The target is a DUF6233 domain-containing protein from Streptomyces.

Target sequence: MNELPPDPPRLRAILSHLDQQLATTETIATYLRLQREAVHRALTAADPAPTPQQRPQSPSRPKSAYISEQAIHQGHPLGCTVHVGGCVMATRPVTGLTAEEARGALSKDARFFHPCEFCRPDTALGILE

Starting antibody Fv, numbered sequentially along each chain: VH: QVQLQQSDAELVKPGASVKISCKASGYTFTGYRMHWAKQKPEQGLEWIGYIYPKNGDTKYNEKFKGKATLTADKSSSTAYMQLNSLTSEDSAVYFCKRGMGPHWGQGTTLTVSS VL: DIQMTQSPASLSVSVGETVTITCRASENIYKRLAWYQQKQGKSPQLLVYAANNLQDGVPSRFSGSGSGTQYSLKINSLQSEDFGSYYCQHEDDGLWTFGGGTRLEIK

Here is the predicted structure of the unmutated complex.
Amino acid sequence: MNELPPDPPRLRAILSHLDQQLATTETIATYLRLQREAVHRALTAADPAPTPQQRPQSPSRPKSAYISEQAIHQGHPLGCTVHVGGCVMATRPVTGLTAEEARGALSKDARFFHPCEFCRPDTALGILE
Amino acid sequence: QVQLQQSDAELVKPGASVKISCKASGYTFTGYRMHWAKQKPEQGLEWIGYIYPKNGDTKYNEKFKGKATLTADKSSSTAYMQLNSLTSEDSAVYFCKRGMGPHWGQGTTLTVSS
Amino acid sequence: DIQMTQSPASLSVSVGETVTITCRASENIYKRLAWYQQKQGKSPQLLVYAANNLQDGVPSRFSGSGSGTQYSLKINSLQSEDFGSYYCQHEDDGLWTFGGGTRLEIK
């Protein structure tokens, strides 16, 4: 890593490997952010005391055009289903996504993020095969 | 409209193999998983597995690993299920099914006769 | 693996009666459950998806309900065309589990 070869073919191979590693890291980071938000919601739901005073609203995004829904069964590949917001097939707790986040998940992270076959967020986002 | 057309009924001898096809039309073949199910006469449904034609990923019910092999041909929009080492226990109607939703193939009857 | 226990296995009733078929899951399945009707020699036909959503074209005398581990299909005022077999199905991330089925026969 400290020494780079001088020739373009080896430089291109190193660059390709680094690009692949960056893409994988971004996929993991996206999944962890979504998982972290799901844990926050679960902690809020488990709070034994109601929290009537919520701080004045930061500009949170209360509506989501897209959502992700995590698989719950052991033995399954770790993965999420992306839906258009309001999809009736999203029956588990969900995490909101912007259109850009949903497009990135379905396009770049397809191993972990799958489009819902019912609501077709990939079609809504204009993702071509 | 979505149509799943399965291959004709098969009569085969024990020990042989068979390959059942499911030709899809009326939708984007690569956008949906294709599932297969088994139903013995006067009995319930068993899930065999799926193939995702977009990338070739498969998942199998453990009961059918080694028995069934699922493939897909994107150019013909056709999914296939091969069944190996046939016995009388494999005699059944086999269905293909597009993901969750209402679309089933018409079924292919397999009879394994000694 | 999720196990689905469907009951009863068979039921003999008269036209006009109300029937309830149940499925119990071995763990919470979060309403990821469908109901199918199957006539002799035909492919299954979807009745209900996501536990309580009626498929287009299915008569309103059919309804699904339930949450957690307990789910039911209810058929009000049975018609002669309602006799046949009924199956519940759980789906999660492409993995399917069918219930054992219920044969509904005319008395």

All structures and binding outcomes here are computed predictions, untested by experiment.

If you tried heavy-chain p.Tyr32Asp with light-chain p.Asp93His in the starting design, what would you anticipate for binding?

Prediction: An improvement. Heavy-chain Tyr32 rests against target Glu117 and Arg120, whereas Asp32 forms a salt bridge with Arg120, despite the nearby negative charge of Glu117. Light-chain Asp93 touches only target Ala71; the larger histidine also reaches Leu78 and Cys80 and hydrogen-bonds to Thr81. Either substitution could explain the gain, and both are carried forward in what becomes the current lead.

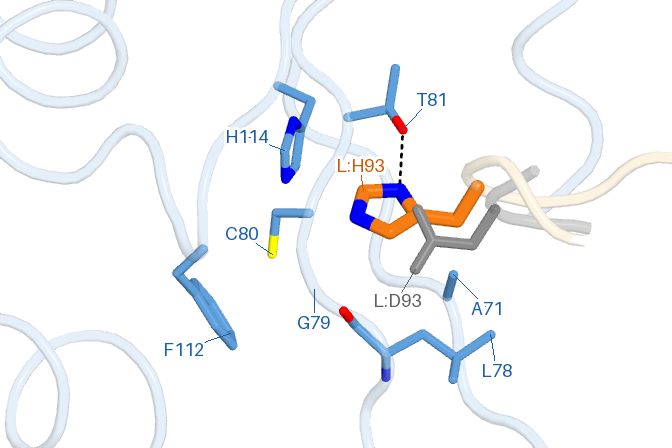
Light-chain p.Asp93His near target Ala71, Leu78, Cys80 and Thr81, with the old side chain gray, the new one orange and target residues blue. Here and below, any dashes link polar atoms that lie close in one sampled model; the text goes by what most predictions agree on, which may be fewer bonds.

Briefly: light-chain p.Tyr49Pro and binding?

Prediction: Impairs it. This framework tyrosine lies against target Phe118, while proline only grazes Phe118 and Met89. The hydrophobic patch probably needs a larger side chain to cover it, so Tyr49 stays.

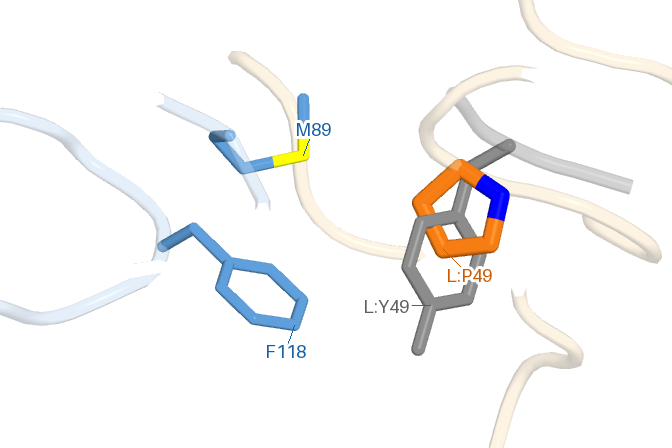
Light-chain p.Tyr49Pro beside target Met89 and Phe118.

Is it true that heavy-chain p.Thr28Tyr with p.Met100Tyr would leave binding unaffected?

Prediction: No, binding would drop. Tyr28 loses the threonine's contact with target Leu128. In CDR-H3, Tyr100 keeps a backbone hydrogen bond to target Glu117 but trades contact with Met89 for Phe118. Flexible methionine may fit better than a rigid ring, though either substitution could be responsible. Neither is kept.

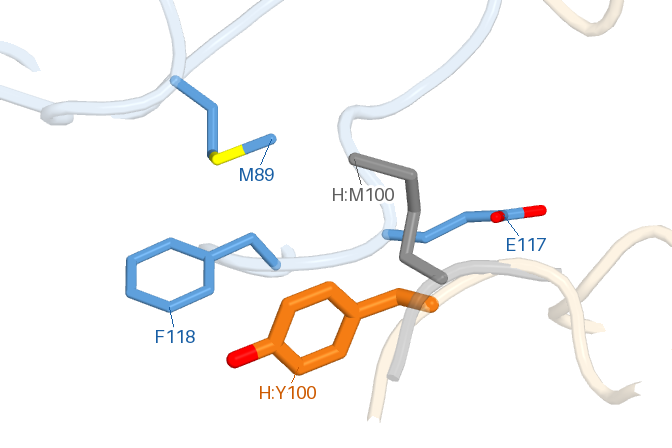
Heavy-chain p.Met100Tyr among target Met89, Glu117 and Phe118.

What would you expect for binding from light-chain p.Arg32Lys?

Prediction: A large improvement. In CDR-L1, Arg32 makes a salt bridge with target Glu69 and a hydrogen bond to the Met89 backbone, but its charge sits close to that of target Arg92. Lysine keeps both bonds, adds a hydrogen bond to Thr91 and lies against Arg92. Its smaller charged group probably serves Glu69 with less repulsion from Arg92. This design becomes the current lead.

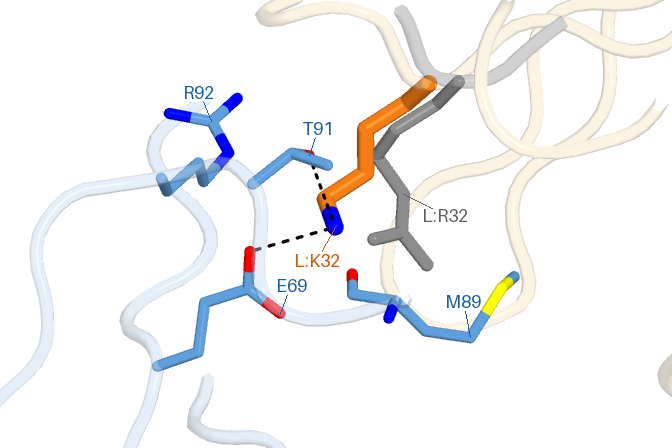
Light-chain p.Arg32Lys among target Glu69, Met89, Thr91 and Arg92.

In short: heavy-chain p.Asp32Thr plus light-chain p.Tyr30Ser, and binding?

Prediction: Impairs it greatly. Neutral Thr32 still touches target Glu117 but forfeits the salt bridge with Arg120. Ser30 retains the backbone hydrogen bond to target Thr91 and contact with Arg92, yet no longer reaches Pro93. Losing both a charge pair and an aromatic surface plausibly explains the fall, and the current lead stands.

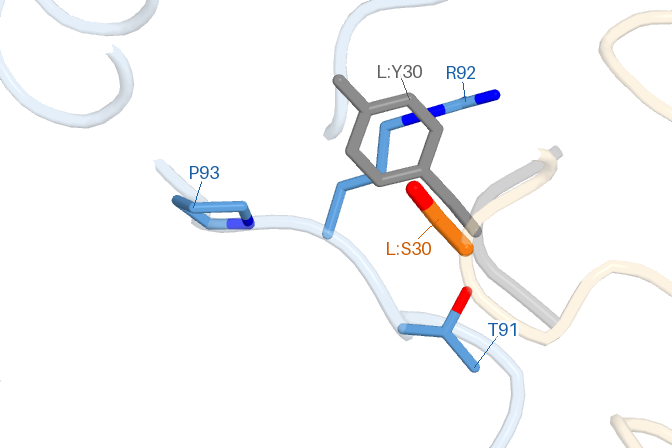
Light-chain p.Tyr30Ser beside target Thr91, Arg92 and Pro93.

Would heavy-chain p.Asp32Ser alone leave binding unaffected?

Prediction: No, binding would fall. Serine hardly reaches target Glu117 or Arg120. Together with the tyrosine and threonine results, this suggests that the bridge to Arg120 outweighs any repulsion from Glu117. Asp32 stays.

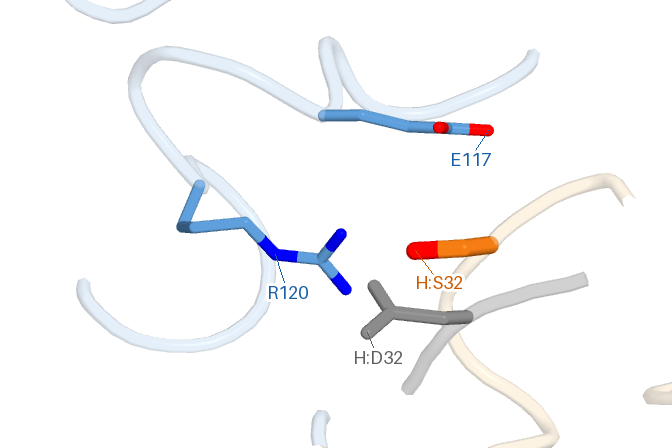
Heavy-chain p.Asp32Ser near target Glu117 and Arg120.

If you tried heavy-chain p.Tyr52Phe with p.Gly99Phe, how would you expect binding to respond?

Prediction: With a decline. Phe52 meets target His114 just as tyrosine does. Phe99 presses on target Glu117, which glycine only brushes, while neighboring heavy-chain Met100 loses its backbone hydrogen bond to Glu117 and its contact with Met89. Added bulk may displace CDR-H3, although this step cannot rule out a role for the missing tyrosine hydroxyl. Both substitutions are dropped.

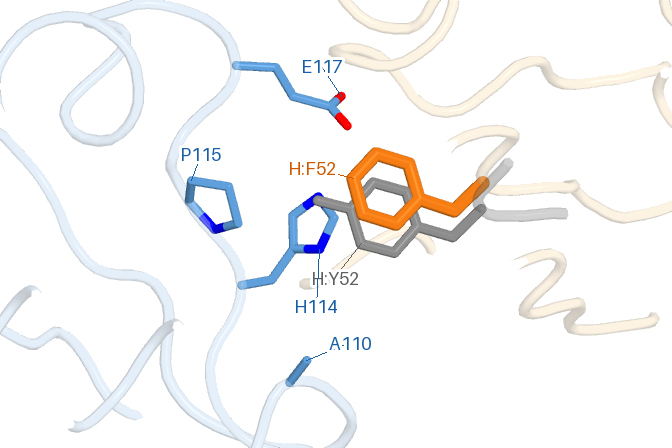
Heavy-chain p.Tyr52Phe near target His114 and Pro115.

Briefly: heavy-chain p.Arg33Pro with light-chain p.Glu27Gly, and binding?

Prediction: Impairs it severely. Arg33 lies against target His114 and makes a backbone hydrogen bond to Glu117. Proline, which has no backbone NH to donate, touches Glu117 but loses both interactions. Glu27 only skims target His73 and Gln74, and glycine makes no lasting contact. Proline is the likelier cause, though it is not tested alone. The current lead is unchanged.

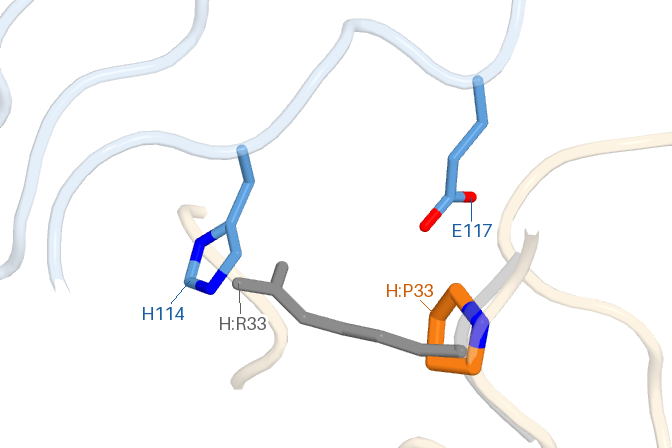
Heavy-chain p.Arg33Pro beside target His114 and Glu117.

Is it true that heavy-chain p.Asn55Ser would make no difference to binding?

Prediction: No, binding would weaken. In CDR-H2, Asn55 has only a glancing contact with target Ala110 and Arg111, which serine loses. Heavy-chain Arg33 even gains a salt bridge with target Glu117, so the contacts do not explain this result well. Asn55 stays.

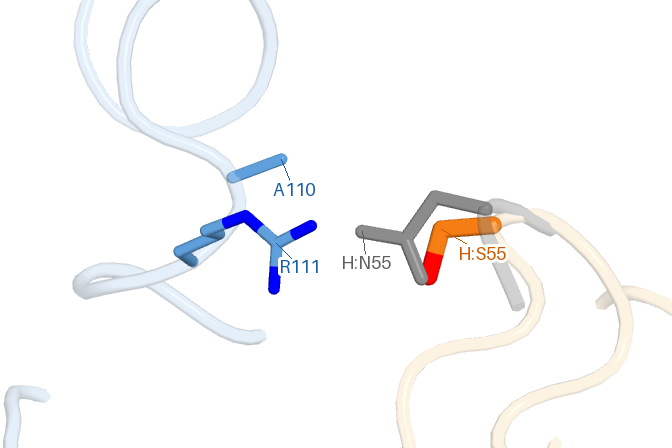
Heavy-chain p.Asn55Ser near target Ala110 and Arg111.

What outcome for binding would you anticipate from heavy-chain p.Gly31Asp with p.Asp57Gln?

Prediction: A decline. Asp31 keeps glycine's backbone hydrogen bond to target Arg120 and adds a salt bridge with it, but approaches the like-charged target Asp122. Neutral Gln57 gives up the salt bridge with target Arg111. Repulsion, the lost bridge or both may outweigh the new pairing, and neither substitution is retained.

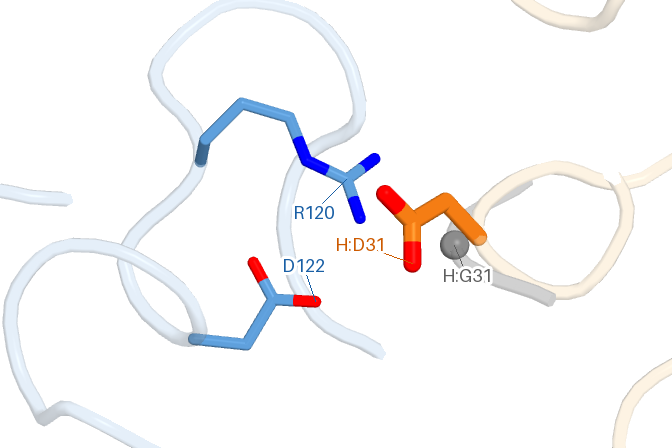
Heavy-chain p.Gly31Asp near target Arg120 and Asp122.

In short: heavy-chain p.Gly31Thr with p.Arg33Tyr, and binding?

Prediction: Impairs it greatly. Thr31 hydrogen-bonds to target Thr123 but loses the backbone bond to Arg120. Tyr33 spreads over target His114, Pro115 and Glu117 without making arginine's backbone bond to Glu117, and heavy-chain Tyr52 loses hold of His114. The new contacts seem a poor exchange for CDR-H1's backbone anchors, so the current lead remains.

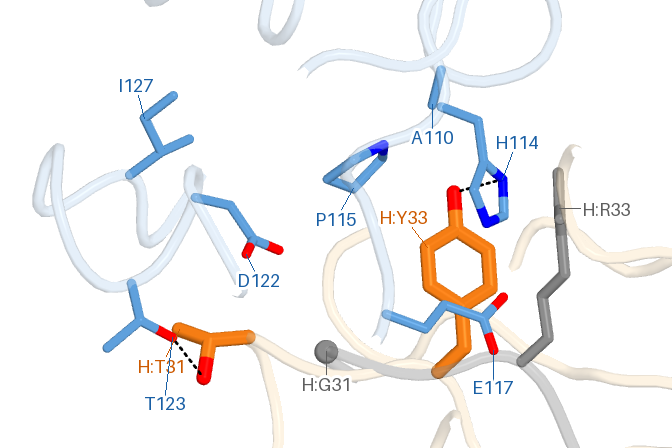
Heavy-chain p.Arg33Tyr and p.Gly31Thr near target His114, Pro115, Glu117 and Thr123.

Would binding be unaffected by heavy-chain p.Gly31Tyr with p.Arg33Asp?

Prediction: No, binding would drop sharply. The variant cannot be placed reliably on the target, so its contacts are unknown. A bulky ring may crowd glycine's place by target Arg120, and Asp33 could be repelled by target Glu117, but both explanations are conjecture. The pair is discarded.

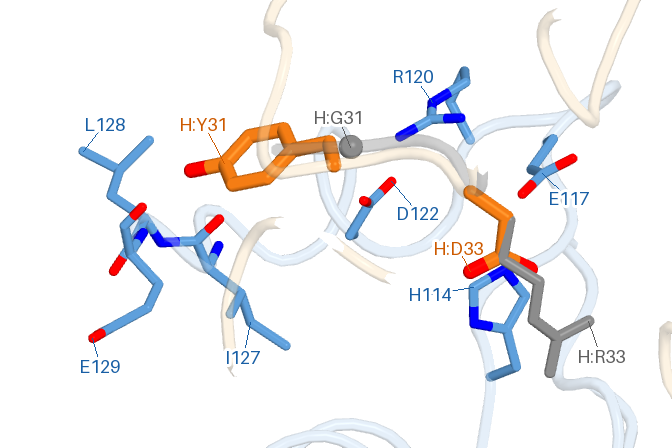
Heavy-chain p.Arg33Asp and p.Gly31Tyr, laid onto the earlier design's pose, near target His114, Glu117 and Arg120.

If you tried heavy-chain p.Tyr52His, what would you anticipate for binding?

Prediction: A decline. Histidine fails to maintain tyrosine's contact with target His114, and heavy-chain Arg33 loses its own contact there too. The smaller, more polar ring probably covers this surface less well. Tyr52 stays.

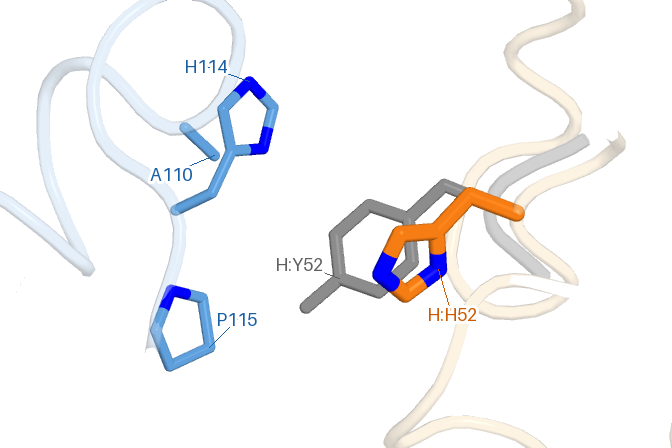
Heavy-chain p.Tyr52His near target Ala110, His114 and Pro115.

Briefly: heavy-chain p.Tyr52Asp and binding?

Prediction: Impairs it. Short, charged aspartate also loses target His114, and new hydrogen bonds from the light chain do not appear to compensate. Of the residues tried here, only tyrosine and phenylalanine hold that contact, suggesting that it needs a six-membered aromatic ring. The current lead is kept.

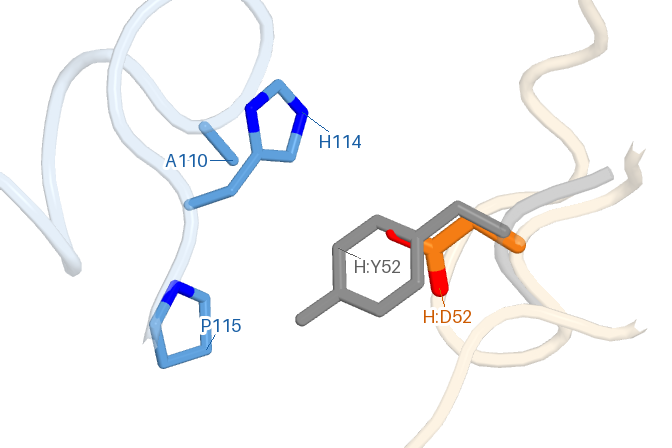
Heavy-chain p.Tyr52Asp near target Ala110, His114 and Pro115.

Is it true that light-chain p.Lys31Arg would leave binding unaffected?

Prediction: Yes, essentially unaffected. Both long, positive side chains rest on target Thr91. Heavy-chain Asp57 loses its close packing with target Arg111 at no evident cost. With nothing gained, Lys31 stays.

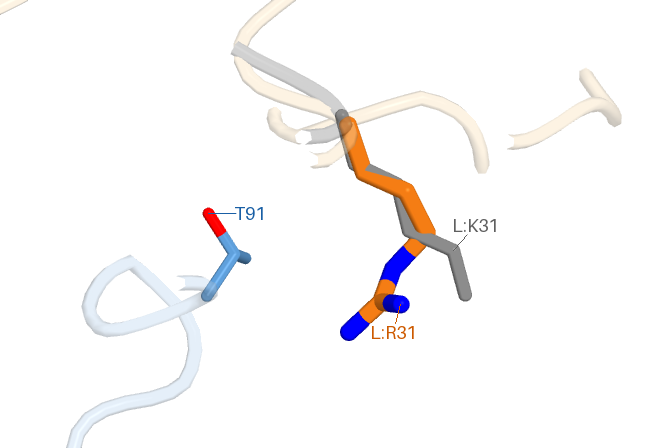
Light-chain p.Lys31Arg beside target Thr91.

The best design overall is the one from step 4, carrying heavy-chain p.Tyr32Asp and light-chain p.Asp93His and p.Arg32Lys. Its interface is modelled with confidence, and it is predicted to bind far better than the starting design.

Final sequence: VH: QVQLQQSDAELVKPGASVKISCKASGYTFTGDRMHWAKQKPEQGLEWIGYIYPKNGDTKYNEKFKGKATLTADKSSSTAYMQLNSLTSEDSAVYFCKRGMGPHWGQGTTLTVSS VL: DIQMTQSPASLSVSVGETVTITCRASENIYKKLAWYQQKQGKSPQLLVYAANNLQDGVPSRFSGSGSGTQYSLKINSLQSEDFGSYYCQHEDHGLWTFGGGTRLEIK

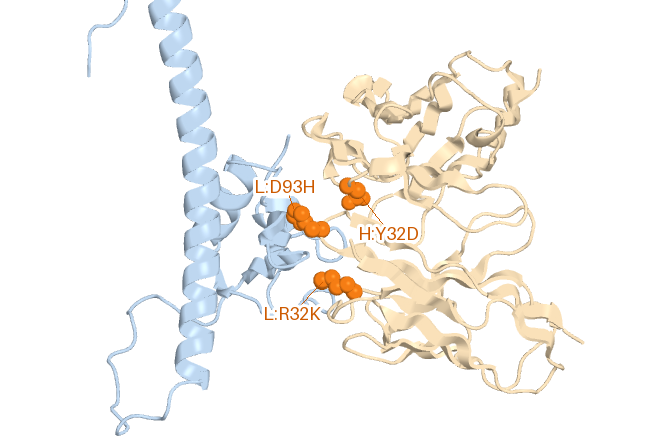
The final complex, with the target pale blue, the binder pale orange and side chains that differ from the start as orange spheres.

On the heavy chain, the predictions favor an acidic residue at 32 to pair with target Arg120, flanked by Gly31 and Arg33, whose backbones bond to Arg120 and Glu117. They favor aromatic Tyr52 against target His114 and Asn55 over serine. Asp57 facing target Arg111, small Gly99 and flexible Met100 against target Met89 and Glu117 also look worth keeping, though these, like Gly31 and Arg33, are changed only in pairs.

On the light chain, the clearest predicted preference is lysine over arginine at 32, between target Glu69 and Arg92, whereas position 31 accepts either. Tyr49 suits the target's Met89 and Phe118 patch. Paired substitutions also support Tyr30 over target Pro93 and His93 along the strand bearing target Cys80 and Thr81.

The predictions argue against removing the charge at heavy-chain 32, shrinking the aromatic contacts, adding bulk at heavy-chain 31, 99 or 100, or disturbing CDR-H1's backbone hydrogen bonds. Extra contacts alone do not ensure better predicted binding, particularly when they displace existing anchors or bring like charges together.